The starting design is a nanobody that rests against the strands and neighbouring loops of its target, a cupin type-2 domain-containing protein from Paenibacillaceae. Every structure and binding effect described here is computed, not measured.

Target: MSGISAGTPFSLKNMIDIKPHRIASRPLSFEGLPGRDSAAPEWVLYAMAQDETISSETSPFAKLIHVLEGELHMLVDGSLSCLTEGTSLWVQADTWHEFAAPAGAKFLQIRL

Starting nanobody: EVQLVESGGGLVKPGGSLRLSCAASGFTFSNYQMAWFRQAPGKEREFVSKILVAGLAYYADSVKGRFTISRDNAKNSLYLQMNSLRAEDTAVYYCARVGRTPDEEIVIWGQGTLVTVSS

Numbering is sequential along each chain and follows no antibody scheme. In CDR2, Lys50 hydrogen-bonds to target Asp51 and Thr53, Leu52 lies against target Thr53 and Glu98, and the backbones of Val53 and Ala54 bond to that same glutamate. Binder Leu56 and Tyr58 extend this patch. CDR1 contributes Gln33, while Pro102 of CDR3 sits against target Ile23, Tyr46 and Ile54.

The first mutant puts methionine in place of Gln33, which hydrogen-bonds to target Thr53, Glu98 and the Ile54 backbone. It would seem that this leaves predicted affinity far lower. No reliable bound arrangement emerges, perhaps because this particular background cannot spare those bonds.

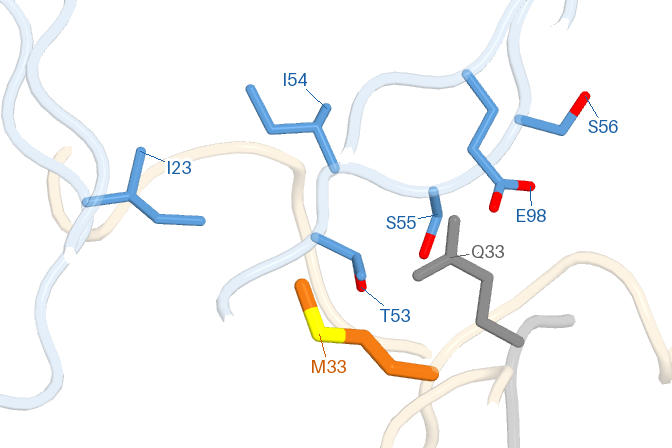
Methionine (orange) in place of Gln33 (gray), with target residues including Thr53, Ile54 and Glu98 in blue. Here and below, any dashes link polar atoms that lie close in one sampled model; the text goes by what most predictions agree on, which may be fewer bonds.

Next comes methionine in place of Leu52, the residue lying against target Thr53 and Glu98. From what the model says, this likely diminishes binding greatly. The nanobody cannot be placed with confidence, and a flexible, unbranched chain may be a poor substitute for leucine's shape.

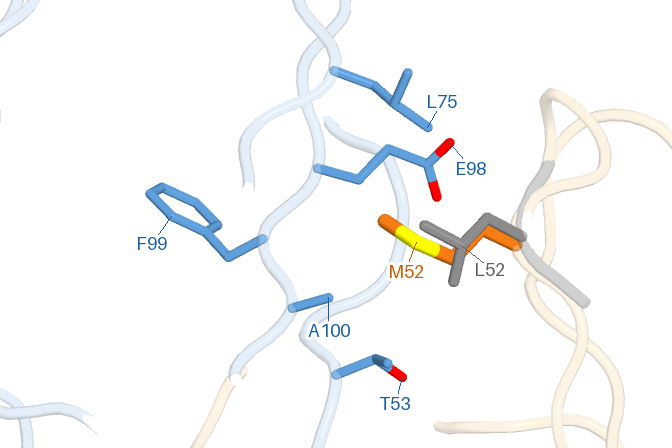
Methionine in place of Leu52, near target Thr53 and Glu98.

In CDR3, tyrosine goes in place of Gly99, which has no lasting contact with the target. Predicted recognition is improved over the starting design, and this mutant becomes the incumbent, the base for further mutations. The tyrosine rests on target Ser55. Binder Arg100 gains contacts with target His21 and Ile23, and binder Ala54 with target Leu75, although framework Phe47 leaves target Asp51. Replacing glycine may steady the loop as well as add surface.

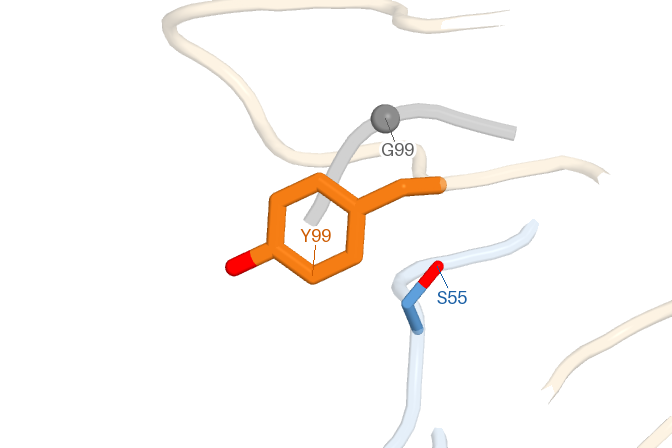
Tyrosine in place of Gly99, beside target Ser55.

Phenylalanine in place of Tyr99 removes the hydroxyl from the residue on target Ser55. Predicted binding strength seems about level with the incumbent, so tyrosine stays. The contact persists, suggesting that the hydroxyl contributes little.

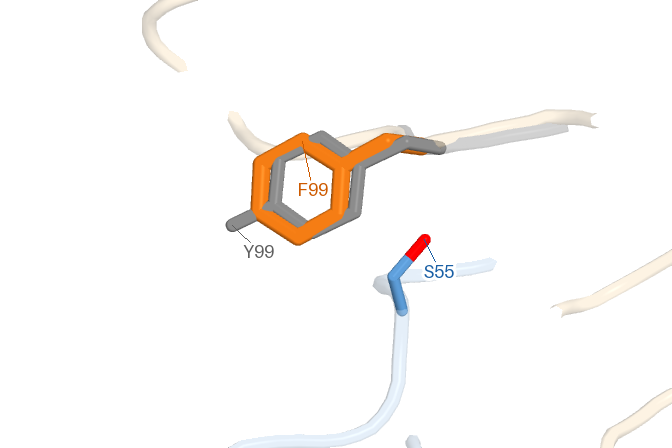
Phenylalanine in place of Tyr99, beside target Ser55.

The next mutant has glutamate in place of Arg100. The arginine forms a salt bridge with target Glu52, leans on target Ile23 and hydrogen-bonds to target His21 and Ser55. In the modelled complex, the mutant binds far less favorably than the incumbent. The contacts with target Ile23 and Ser55 survive, but the bond to His21 goes and a negative charge now faces Glu52. That repulsion probably explains much of the loss.

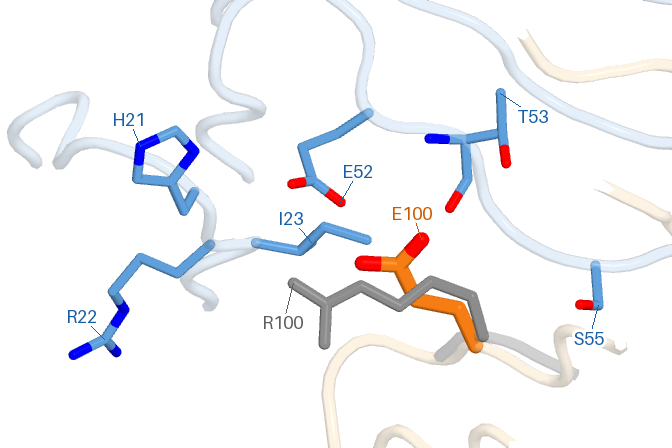
Glutamate in place of Arg100, near target His21, Ile23, Glu52 and Ser55.

Three mutations then come together: serine in place of Val53, isoleucine in place of Val98 and aspartate in place of Glu104. The first of the old residues contacts target Glu98, the second grazes target Ser55, and the third has no consistent partner. Predicted affinity would seem to stay about where it was, and none is kept. The serine hydrogen-bonds to target Glu98, possibly making up for valine's contacts, and binder Leu52 reaches target Leu75. The other two positions remain peripheral.

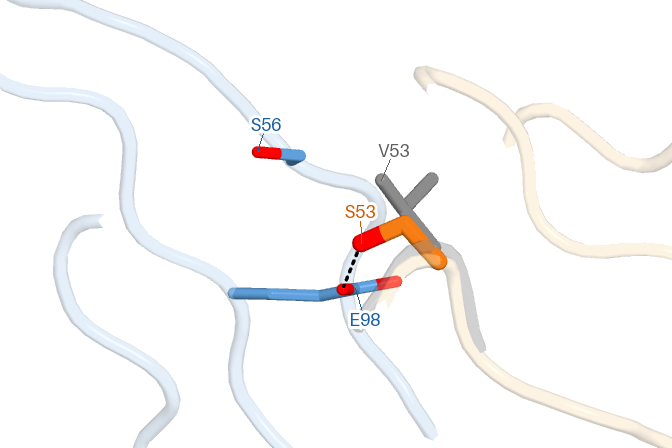
Serine in place of Val53, near target Ser56 and Glu98.

Tyrosine in place of Leu52 brings a ring to the spot against target Thr53 and Glu98. According to the model, this likely weakens binding sharply. The tyrosine touches target Thr53 and Ala100 but not Glu98, and binder Val53 loses its backbone bond to that glutamate. The extra bulk may displace CDR2.

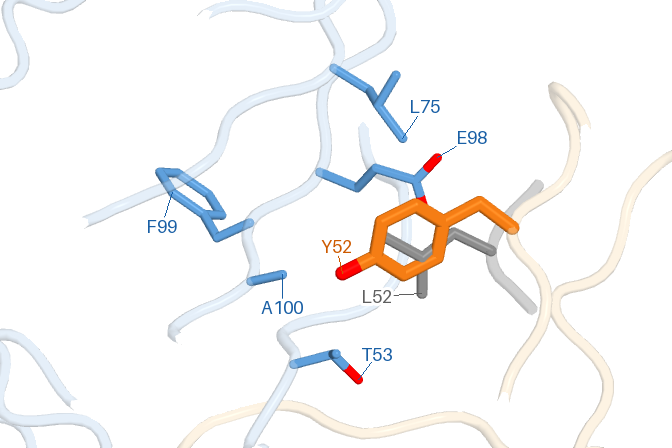
Tyrosine in place of Leu52, near target Thr53, Glu98 and Ala100.

Histidine is tried in place of Gln33, which in the incumbent bonds to target Thr53 and Glu98. Computed recognition is much poorer than in the incumbent. Histidine keeps a bond to target Glu98 and touches Ser55 but lets go of Thr53, while binder Val53 loses its hold on target Glu98. The rigid ring plausibly disturbs the arrangement around that glutamate.

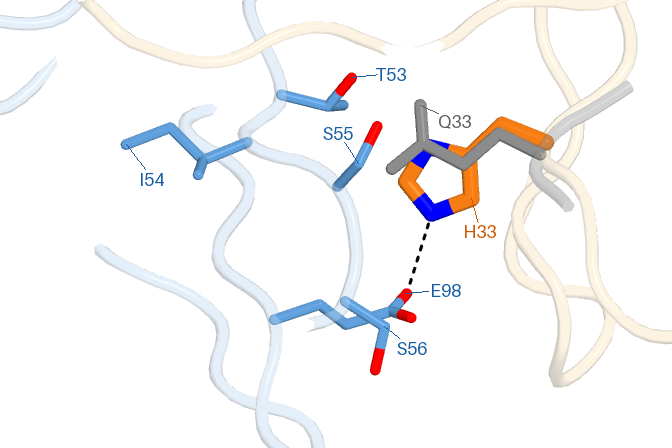
Histidine in place of Gln33, near target Thr53, Ser55 and Glu98.

Another mutant combines methionine in place of Gln33 with leucine in place of both Val98 and Glu105. The glutamine bonds to target Thr53 and Glu98, the valine brushes target Ser55, and the glutamate makes no persistent contact. Predicted binding strength seems higher than for the incumbent, and all three are carried forward.

Binder Met33 and Leu98 only skim the target, and Leu105 stays clear. In CDR2, Val53 gains target Leu75 and Tyr58 trades target His73 for Asp51, while Lys50 and Leu56 lose some packing. These contacts do not explain the gain, and no single mutation can take the credit. Methionine alone fared very badly in the starting design, so its effect appears to depend on context.

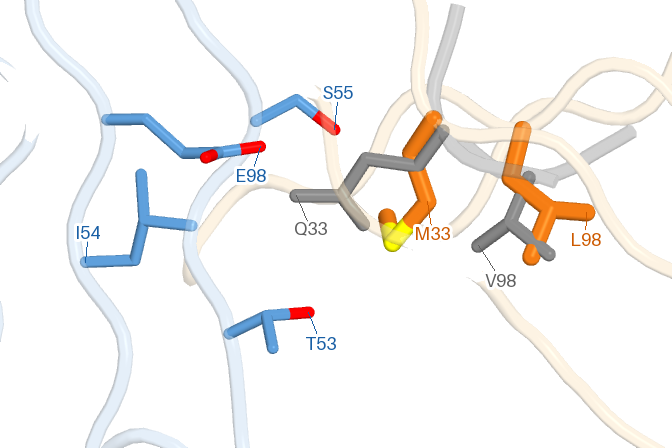
Methionine in place of Gln33 and leucine in place of Val98, near target Thr53, Ser55 and Glu98.

On this background, tryptophan goes in place of Arg100, the partner of target Ile23, Glu52 and Ser55. As modelled, the mutant binds much less favorably than the incumbent. It finds no dependable pose, presumably because the bulky, neutral ring cannot replace the salt bridge.

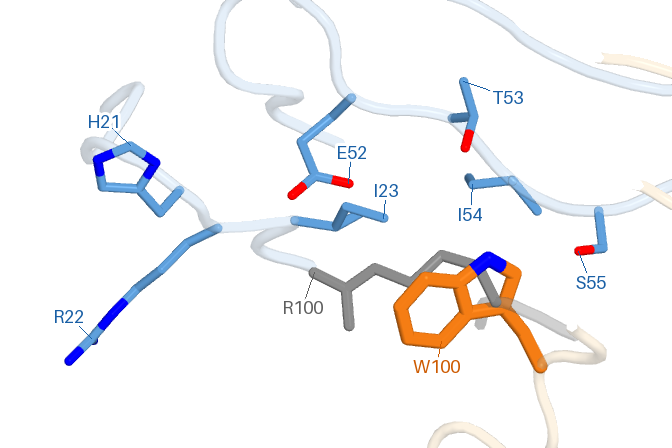
Tryptophan in place of Arg100, laid onto the earlier design's pose near target Ile23, Glu52 and Ser55.

Threonine in place of Val53 adds a hydroxyl where the valine meets target Leu75 and Glu98. This would seem to leave predicted affinity about unchanged, and valine is retained. Threonine keeps the contacts with target Glu98 and adds a hydrogen bond to it, while binder Ala54 loses its own. Along with small shifts in packing, these changes may cancel out.

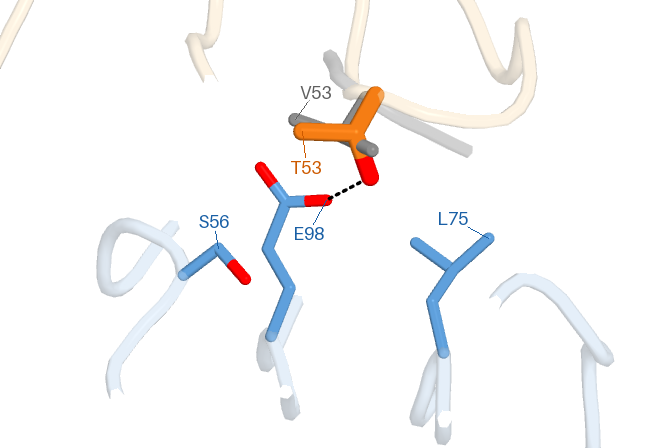
Threonine in place of Val53, near target Leu75 and Glu98.

Next is arginine in place of Tyr58, whose ring now lies against target Asp51 and Thr53. From what the model says, this likely diminishes binding. Arginine forms a salt bridge with target Asp51 but leaves Thr53, and binder Lys50 loses its bond to that threonine. The new charge pair apparently does not repay those losses.

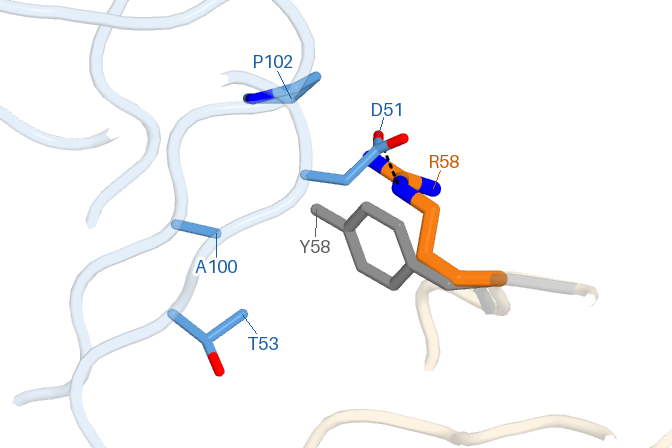
Arginine in place of Tyr58, near target Asp51 and Thr53.

Phenylalanine goes in place of Leu52, still seated on target Thr53 and Glu98. Predicted recognition is far poorer than in the incumbent. The ring keeps both partners and adds target Leu75, Phe99 and Ala100, but binder Val53 and Ala54 come off target Leu75, and binder Tyr58 off target Asp51. The larger residue seems to win contacts at its neighbours' expense.

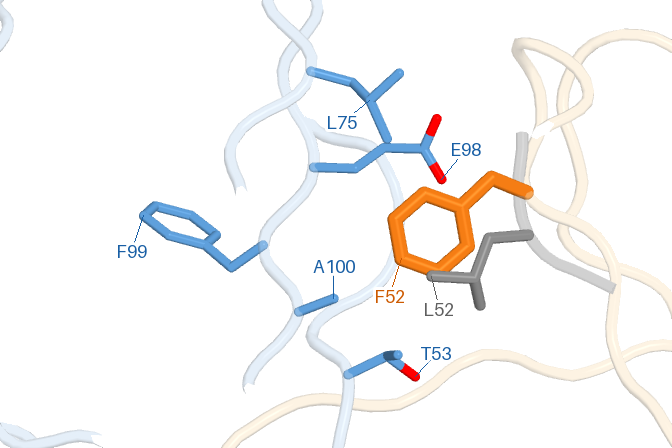
Phenylalanine in place of Leu52, near target Thr53, Leu75, Glu98 and Phe99.

Phenylalanine in place of Tyr58 takes the hydroxyl off the ring that meets target Asp51 and Thr53. Computed binding strength seems higher than for the incumbent, and the mutation is kept. The ring holds both contacts and adds target Pro102, while binder Met33 settles on target Ser55 and binder Leu56 on target His73. The tyrosine had already lost its hydrogen bond, so shedding an unpartnered hydroxyl may allow a closer fit.

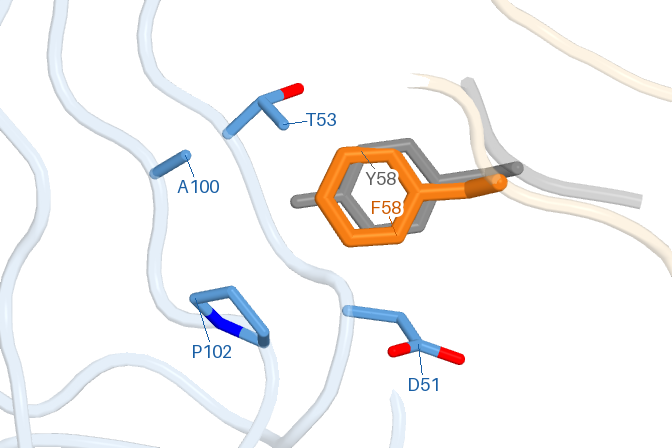
Phenylalanine in place of Tyr58, near target Asp51, Thr53 and Pro102.

The following mutant has glycine in place of Leu52, valine in place of Ala54 and glycine in place of Arg100. Between them, the old CDR2 residues contact target Thr53, Leu75 and Glu98, and the arginine engages target Ile23, Glu52, Thr53 and Ser55. In the model, this mutant binds far less favorably than the incumbent. No convincing complex forms. Removing two central side chains is a likely cause, though the three effects cannot be separated.

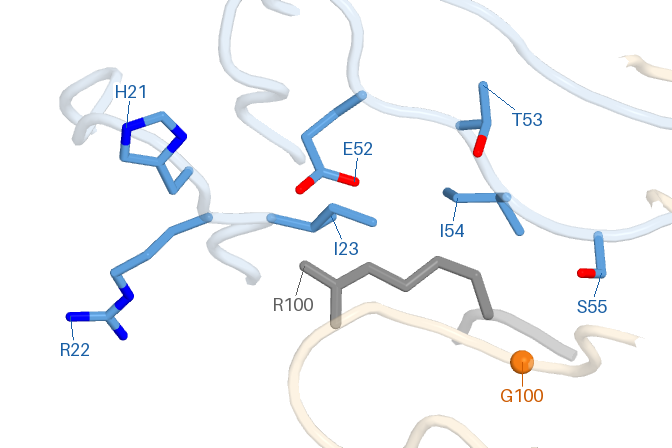
Glycine in place of Arg100, laid onto the earlier design's pose near target Ile23, Glu52 and Ser55.

Alanine in place of Val53 shortens the side chain resting on target Leu75 and Glu98. It would seem that predicted affinity ends up much lower. Alanine keeps its backbone bond to target Glu98 but loses the packing, and binder Ala54 no longer bonds to that glutamate. Given the serine and threonine mutants, this side chain probably has to engage target Glu98, by either packing or hydrogen bonding.

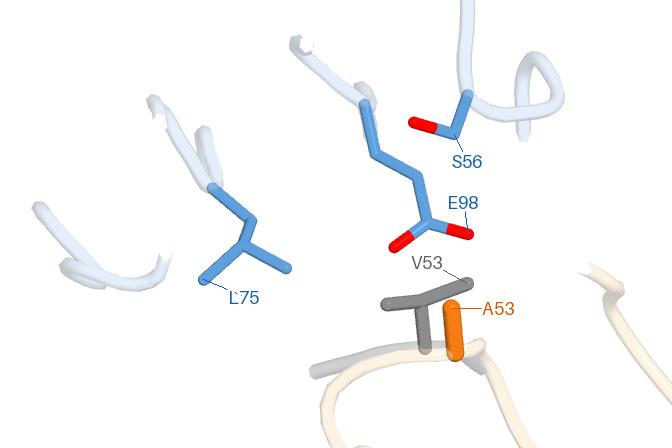
Alanine in place of Val53, near target Leu75 and Glu98.

Glutamate in place of Leu52 puts a charge where the leucine meets target Thr53 and Glu98. The model says this likely reduces binding severely. It yields no trustworthy pose, and repulsion from target Glu98 is a reasonable guess at the cause.

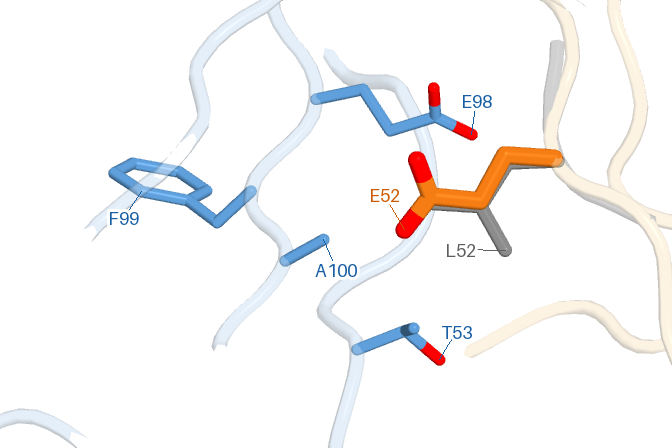
Glutamate in place of Leu52, laid onto the earlier design's pose near target Thr53 and Glu98.

Leucine goes in place of Tyr99, which rests on target Ser55. Predicted recognition is about equal to that of the incumbent, so tyrosine remains. Leucine only grazes the serine, suggesting that having a side chain here matters more than having a ring.

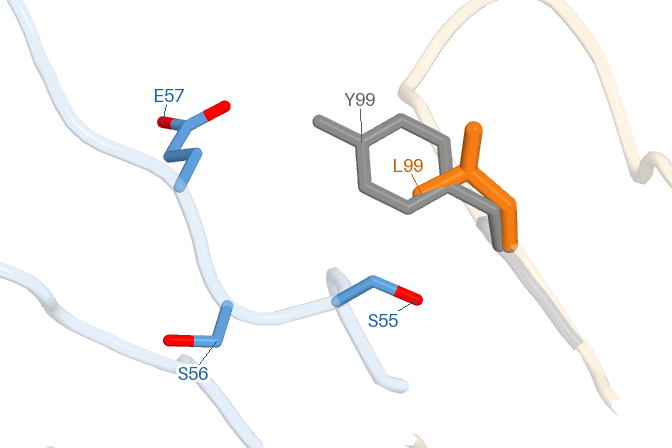
Leucine in place of Tyr99, near target Ser55, Ser56 and Glu57.

The best design overall is therefore the one carrying Met33, Phe58, Leu98, Tyr99 and Leu105. It is predicted to bind far better than the start, and its interface is modelled with confidence.

Final nanobody: EVQLVESGGGLVKPGGSLRLSCAASGFTFSNYMMAWFRQAPGKEREFVSKILVAGLAFYADSVKGRFTISRDNAKNSLYLQMNSLRAEDTAVYYCARLYRTPDELIVIWGQGTLVTVSS

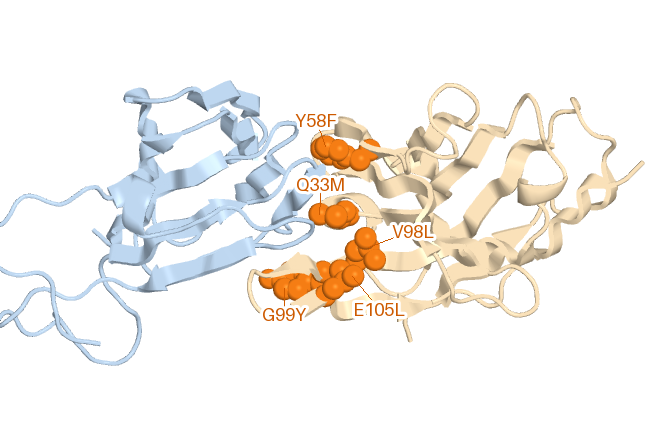
The final complex, with the target pale blue, the binder pale orange and side chains that differ from the start as orange spheres.

The predictions favor a binder whose CDR2 fits closely over target Thr53 and Glu98. Leucine is preferred at binder position 52, where every replacement tried fares far worse. Position 53 suits valine or a small hydroxyl-bearing residue, and position 58 does best with phenylalanine. Binder Lys50 and the backbones of Val53 and Ala54 supply hydrogen bonds. In CDR3, the predictions favor arginine at 100 opposite target Glu52 and a sizeable side chain at 99, aromatic or aliphatic, with binder Pro102 remaining against target Ile23 and Tyr46. Methionine at binder position 33 is supported only alongside the CDR3 changes.

They argue against acidic side chains facing target Glu52 or Glu98 and, on the binder, against rings at 52, alanine at 53, histidine at 33, arginine at 58 and tryptophan at 100. Extra contacts, even a salt bridge, are not expected to help if they cost the neighbouring residues their hold.